Biochemist: What is the target?

Structural biologist: An ArsR-type helix-turn-helix domain protein from Candidatus Woesearchaeota. The site is a largely helical, hydrophobic surface edged with lysines. All structures and outcomes here are model predictions, not measurements.

Biochemist: The target sequence is: MRCKIKGVVHKKIHSNYKKYINKLIFLNIMPEQLSSFRIVFGNTPTVKVLDFLLEHREFDYSLTEIARNADVGWSTLYQFWPGFVKLGLVKKTRNIGRATLYKLDEKNSLVKGLIELDRKVSEVMVEKELSKRSFVKVKH

The starting minibinder is: MKLSRIEEAYAEMEARIAEMDEEQAERLLIRMLARLARYANSGYFPPLEEILEDFLEIVEEVIEEEQ

Modelled complex:
């Protein structure tokens, strides 16, 4: 019957600082699960890049920045990036000097589906984490 | 309560995907993305447990293929 435990969680008081701290604590609590997205798709270089782009959808990045932040080798990223472009997963946004910047193409159905899946998985992971914290939940 | 089914599906997927070679993992990813696009285009996005059941069917298909 309880389908929305996260709906009862204490989201109302999170600031940037508190959200950032909770993210660090969450990572320490679940070291074997690097991210919810990687549980579903595995931990390959391709998936690591998709996970980074999903987490940082508001900004565009150069391939150098993507490789660095996703912890993927440049030569490996170079090999599969044309496939991402052909599938329409990513789009070129602008050039800054010699660098081309990219981001997820949120108009593409593949990307829309991926975003919605990531949301559903994240909801389950938050619900699971809050269940663990129920024993330490204190009144004000 | 669907959490136990979700956790079971995650465990099975993790085990199966860990045994895949790179070609199998790529085929799985493409088919899972195609399935997600079908949900998005149809306007019906099922609950996570149904999505994972669909994904497990795709995993079995990829494993059973001779490639």
């Amino acid at each position: 019957m309880r389908c929305k435990i996260k709906g009862v969680v204490h989201k109302k008081i999170h600031s940037n600082y508190k959200k950032y701290i909770n993210k660090l604590i969450f990572l320490n609590i679940m070291p074997e699960q690097l991210s919810s997205f990687r549980i579903v798709f595995g931990n390959t270089p391709t998936v690591k890049v998709l996970d980074f782009l999903l987490e940082h959808r508001e900004f565009d990045y150069s391939l150098t920045e993507i490789a660095r932040n996703a912890d993927v080798g440049w030569s490996t990223l170079y090999q599969f990036w044309p496939g991402f472009v052909k599938l329409g997963l990513v789009k070129k946004t602008r050039n800054i000097g010699r660098a081309t910047l990219y981001k997820l193409d949120e108009k593409n159905s593949l990307v829309k589906g991926l975003i919605e899946l990531d949301r559903k998985v994240s909801e389950v992971m938050v619900e699971k984490e809050l269940s663990k914290r129920s024993f330490v939940k204190v009144k004000h | 309560m669907k959490l136990s089914r979700i956790e079971e599906a995650y465990a099975e997927m993790e085990a199966r995907i860990a045994e895949m070679d790179e070609e199998q993992a790529e085929r799985l990813l493409i088919r899972m993305l195609a399935r997600l696009a079908r949900y998005a285009n149809s306007g019906y996005f099922p609950p996570l447990e149904e999505i994972l059941e669909d994904f497990l069917e795709i995993v079995e298909e990829v494993i059973e293929e001779e490639q």

In the opening trial, Tyr10→Phe changes a binder residue resting against target Ile39 and Val40. Is the variant predicted to bind less well?

Structural biologist: No, better, and it becomes the working design. Phe10 keeps the Val40 contact. Removing the hydroxyl probably suits these nonpolar surroundings.

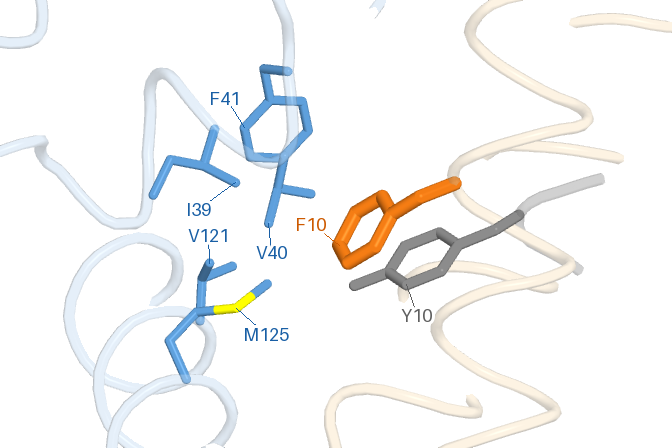
Tyr10→Phe, with the old side chain gray, the new one orange, and target residues including Ile39 and Val40 blue. Here and below, any dashes link polar atoms that lie close in one sampled model; a bond that most other predictions lack is treated as absent in the text.

Biochemist: Binder Ala37, in helix 2, meets target Ser109 and Leu110. Does Ala37→Gly strengthen the predicted hold?

Structural biologist: Yes, and it is carried forward. Gly37 only grazes them, but binder Ala40 now reaches Ser109. Losing the methyl may let the helix settle closer, though some contacts elsewhere disappear.

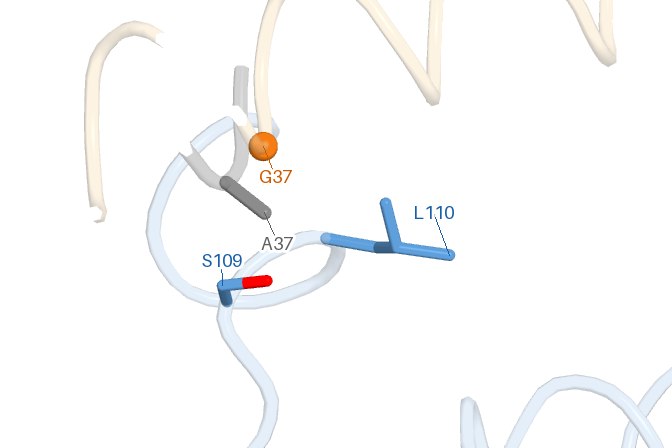
Ala37→Gly beside target Ser109 and Leu110.

Biochemist: Binder Phe10 now touches target Val40, Val121 and Met125. Does Phe10→Met undermine the modelled binding?

Structural biologist: No, it keeps pace, and Phe stays. Met10 meets target Ile39, Val40 and Met125, so a flexible hydrophobic chain can apparently replace the ring.

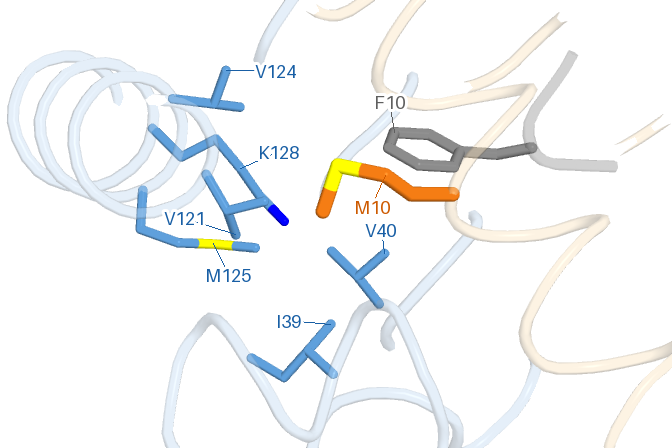
Phe10→Met near target Ile39, Val40, Val121 and Met125.

Biochemist: Should Phe10→Tyr, at that same hydrophobic patch, be expected to bind worse?

Structural biologist: Yes, worse than the working design. Tyr10 touches only target Ile39. The hydroxyl is probably costly to bury, consistent with the first trial.

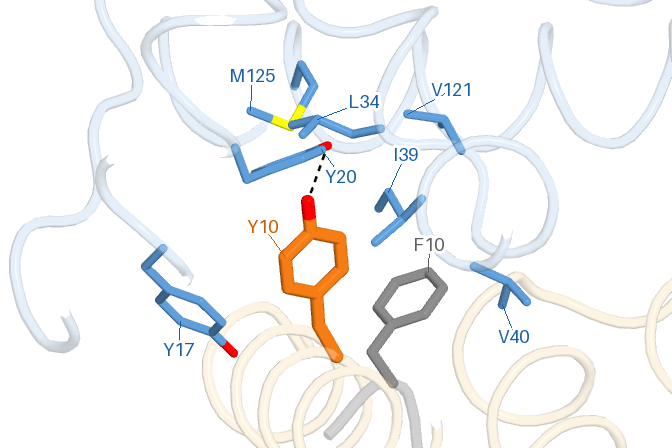
Phe10→Tyr near target Ile39, Val40, Val121 and Met125.

Biochemist: Binder Ala34, in helix 2, hardly reaches target Leu110. Is predicted binding stronger or weaker with Ala34→Met?

Structural biologist: Stronger, so it joins the working design. Met34 lies against Leu110, its longer chain plausibly closing a hydrophobic gap.

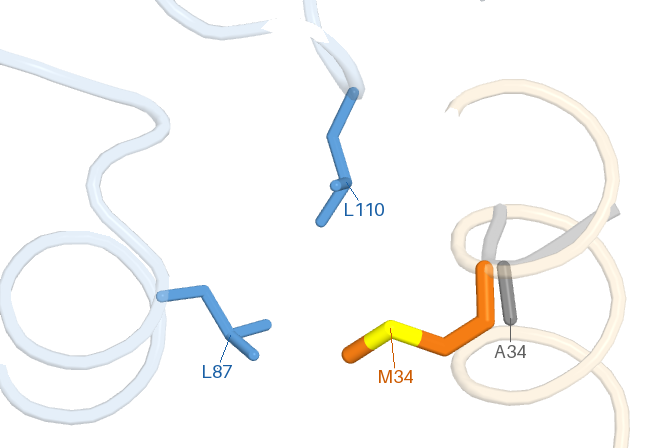
Ala34→Met beside target Leu87 and Leu110.

Biochemist: Phe45, in a binder loop, covers target Gly113, Glu116 and Lys120. Is Phe45→Met predicted to bind less well?

Structural biologist: Yes, less well. Met45 touches the same residues, so the contacts don't explain it. A flat, rigid ring may fit better over the opening that glycine leaves.

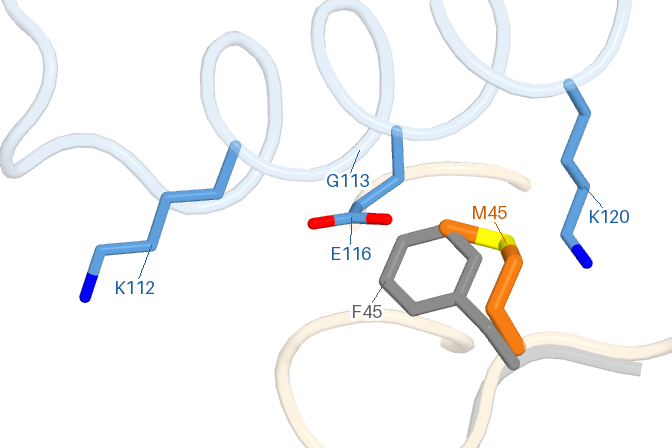
Phe45→Met near target Gly113, Glu116 and Lys120.

Biochemist: Binder Met13, in helix 1, leans on target Val40. Does Met13→Ser strengthen the modelled hold?

Structural biologist: No, it gets far weaker. Ser13 scarcely reaches Val40, and a small polar residue probably leaves a hydrophobic space unfilled.

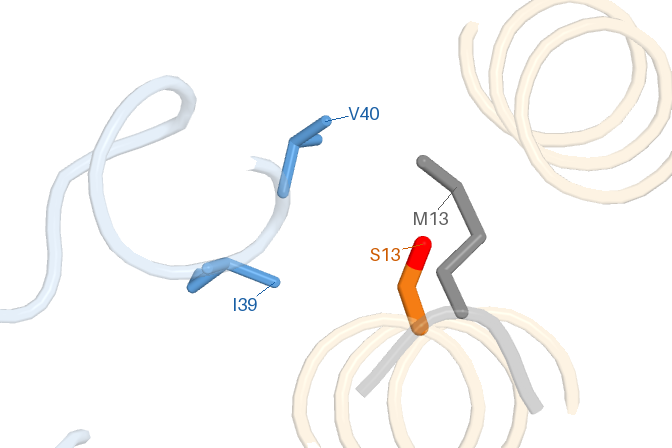
Met13→Ser beside target Ile39 and Val40.

Biochemist: Does Phe45→Ile, replacing the ring over target Gly113, Glu116 and Lys120, undermine predicted binding?

Structural biologist: Yes, so Phe stays. Ile45 misses Gly113, and binder Met13 loses touch with target Val40. Hydrophobicity alone seems insufficient at position 45.

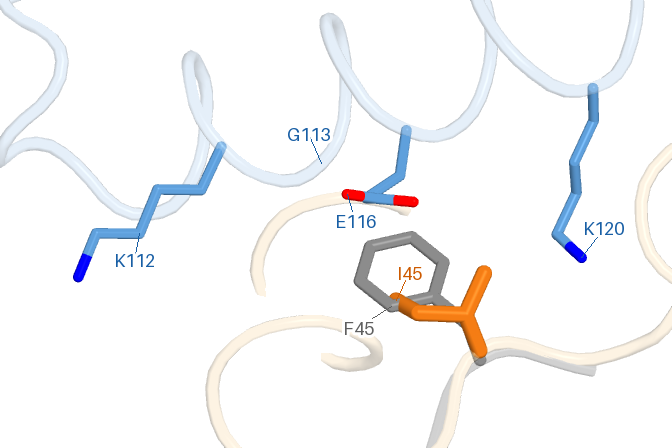
Phe45→Ile near target Gly113, Glu116 and Lys120.

Biochemist: With Met34 present, binder Phe10 touches target Ile39, Val40, Val121 and Met125. Should Phe10→Met be expected to bind worse here?

Structural biologist: No, about the same, and the working design stands. Met10 retains only Ile39 and Met125, so hydrophobic fit may matter more than any particular partner.

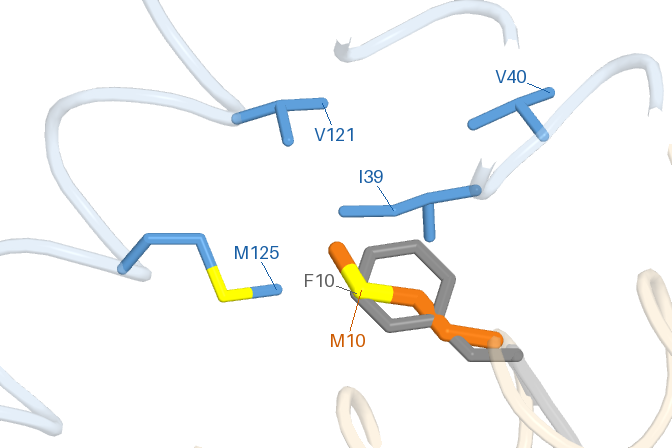
Phe10→Met among target Ile39, Val40, Val121 and Met125.

Biochemist: Binder Leu52, in helix 3, just brushes target Val40. Stronger or weaker predicted binding for Leu52→Phe?

Structural biologist: Weaker. Phe52 does make fuller contact with Val40, which leaves the loss unexplained. Perhaps the ring crowds the binder's own helices.

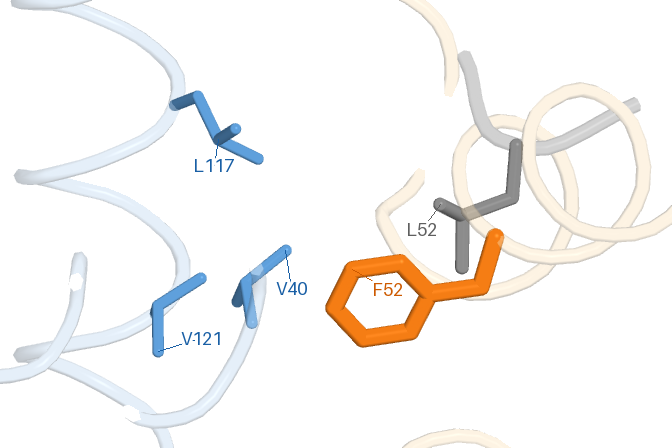
Leu52→Phe near target Val40, Leu117 and Val121.

Biochemist: Binder Ile17, in helix 1, sits against target Phe41. Is Ile17→Tyr predicted to bind less well?

Structural biologist: No, better, and it enters the working design. Tyr17 hydrogen-bonds to the backbone of target Val40 and Phe41 and nestles against both, plus Gly42. Binder Leu36 also gains Phe41, and Leu52 gains Val40. Backbone groups left exposed where a helix ends likely give this hydroxyl good partners.

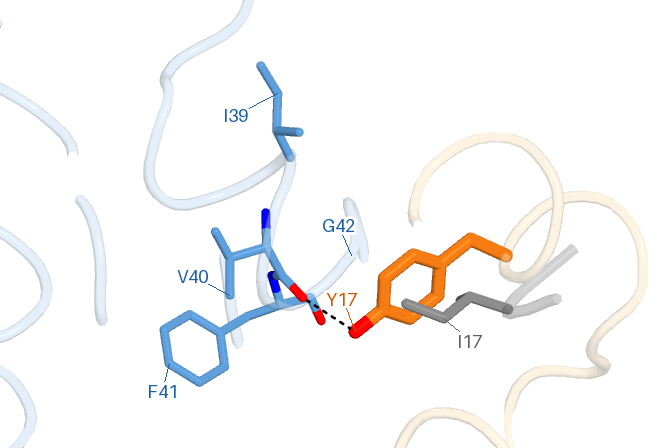
Ile17→Tyr beside target Val40, Phe41 and Gly42.

Biochemist: Binder Phe10 currently rests on target Ile39 and Val40. Does Phe10→Ile strengthen the predicted hold?

Structural biologist: No, it weakens. Ile10 keeps only Ile39, while binder Glu14 and Leu36 lose target Ile39 and Phe41, respectively. Short, branched isoleucine probably lacks the reach of Phe or Met.

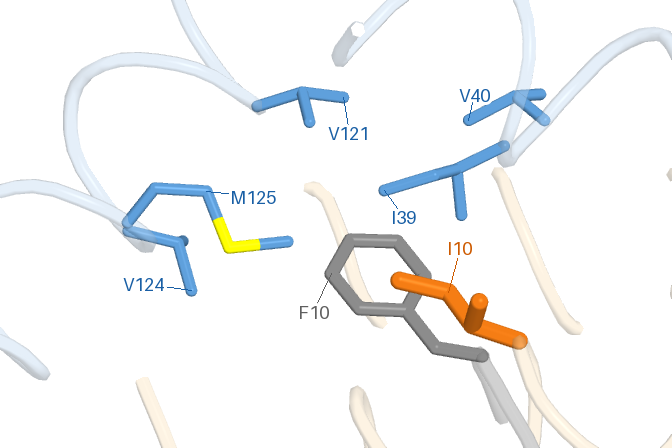
Phe10→Ile near target Ile39 and Val40.

Biochemist: Binder Met34 contacts target Leu110. Does Met34→Ala undermine the modelled binding?

Structural biologist: No, it keeps pace, although Met stays. Ala34 hardly touches Leu110. That contact may matter less with Tyr17 in place, so the earlier benefit seems to depend on context.

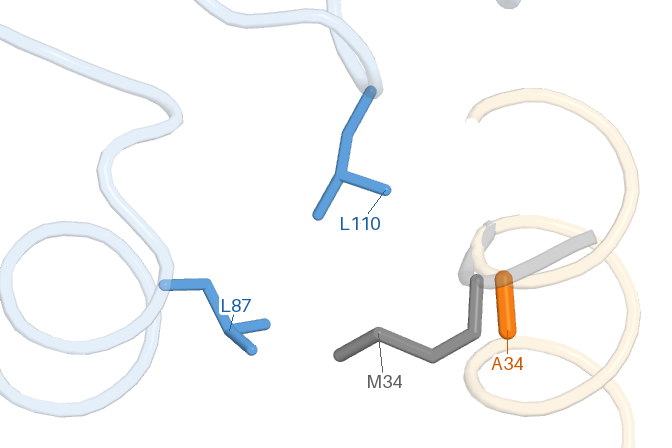
Met34→Ala beside target Leu87 and Leu110.

Biochemist: Binder Glu14, in helix 1, lies alongside target Ile39. Should Glu14→Gln be expected to bind worse?

Structural biologist: No, about the same, and Glu remains. Gln14 preserves the contact, suggesting the charge matters little.

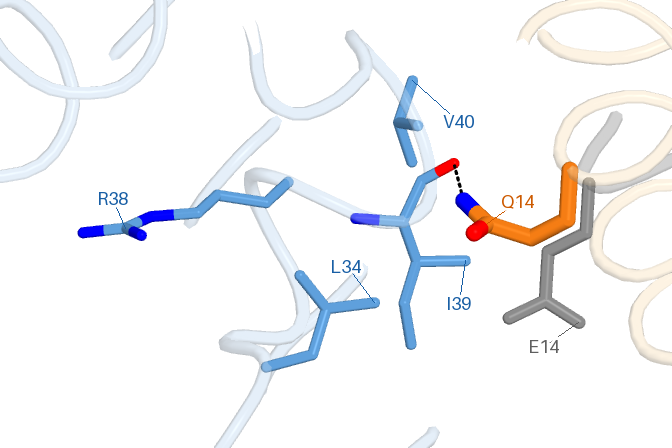
Glu14→Gln near target Arg38 and Ile39.

Biochemist: Met13→Leu changes the binder's methionine against target Val40. Is predicted binding stronger or weaker?

Structural biologist: Neither, so Met stays. Leu13 only skims target Ile39 and Val40. Hydrophobic bulk, perhaps supporting the binder's own core, may count for more than direct contact.

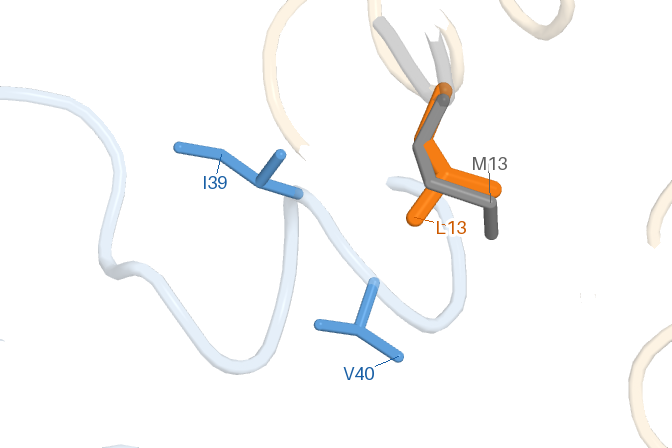
Met13→Leu beside target Ile39 and Val40.

Biochemist: Is Met13→Asn, at that same spot by target Val40, predicted to bind less well?

Structural biologist: Yes, far less well. Asn13 grazes Val40, and binder Glu14 and Leu36 lose their contacts with target Ile39 and Phe41. Since the similarly sized leucine is tolerated, polarity is the likely problem.

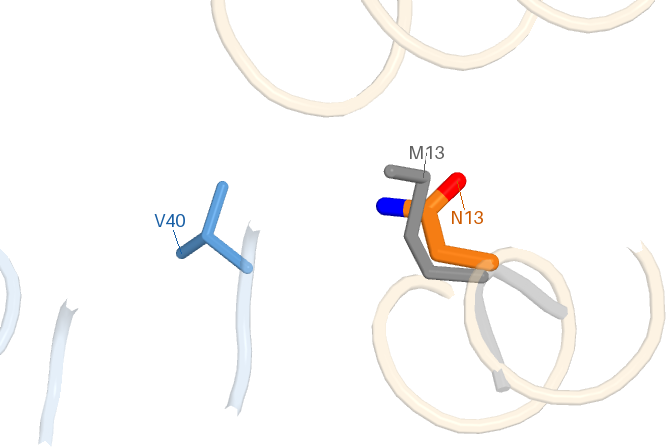
Met13→Asn beside target Val40, with the old binder overlaid on the new pose.

Biochemist: Which design comes out best overall?

Structural biologist: The one combining Tyr10→Phe, Ala37→Gly, Ala34→Met and Ile17→Tyr. It is predicted to bind far better than the start, with a confidently modelled interface.

Its sequence is: MKLSRIEEAFAEMEARYAEMDEEQAERLLIRMLMRLGRYANSGYFPPLEEILEDFLEIVEEVIEEEQ

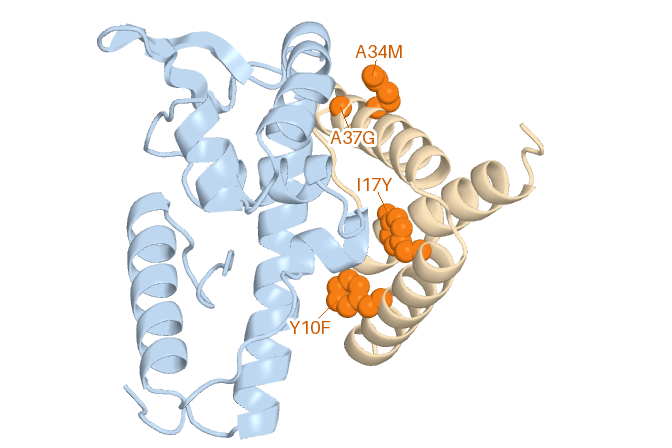
The final complex, with the target pale blue, the binder pale orange, and side chains differing from the start as orange spheres.

Biochemist: So what does this target want from a binder?

Structural biologist: The predictions favor hydrophobic cover around target Ile39, Val40 and Phe41: Phe or Met at binder position 10, Met or Leu at 13, and Tyr at 17, where the hydroxyl finds backbone partners. They favor Gly over Ala at 37 and Phe at 45, over target Gly113. Met34 helps in one setting but is dispensable later, and position 14 accepts Glu or Gln.

Binder Leu29, Met32, Leu33, Leu36, Leu48, Ile51 and Phe55 supply further modelled packing, chiefly against target Phe41 and the helix bearing Leu114, Leu117 and Val121, though no substitution tests them.

The predictions argue most strongly against small polar residues at binder position 13, and also against Tyr or Ile at 10, Met or Ile at 45, and Phe at 52.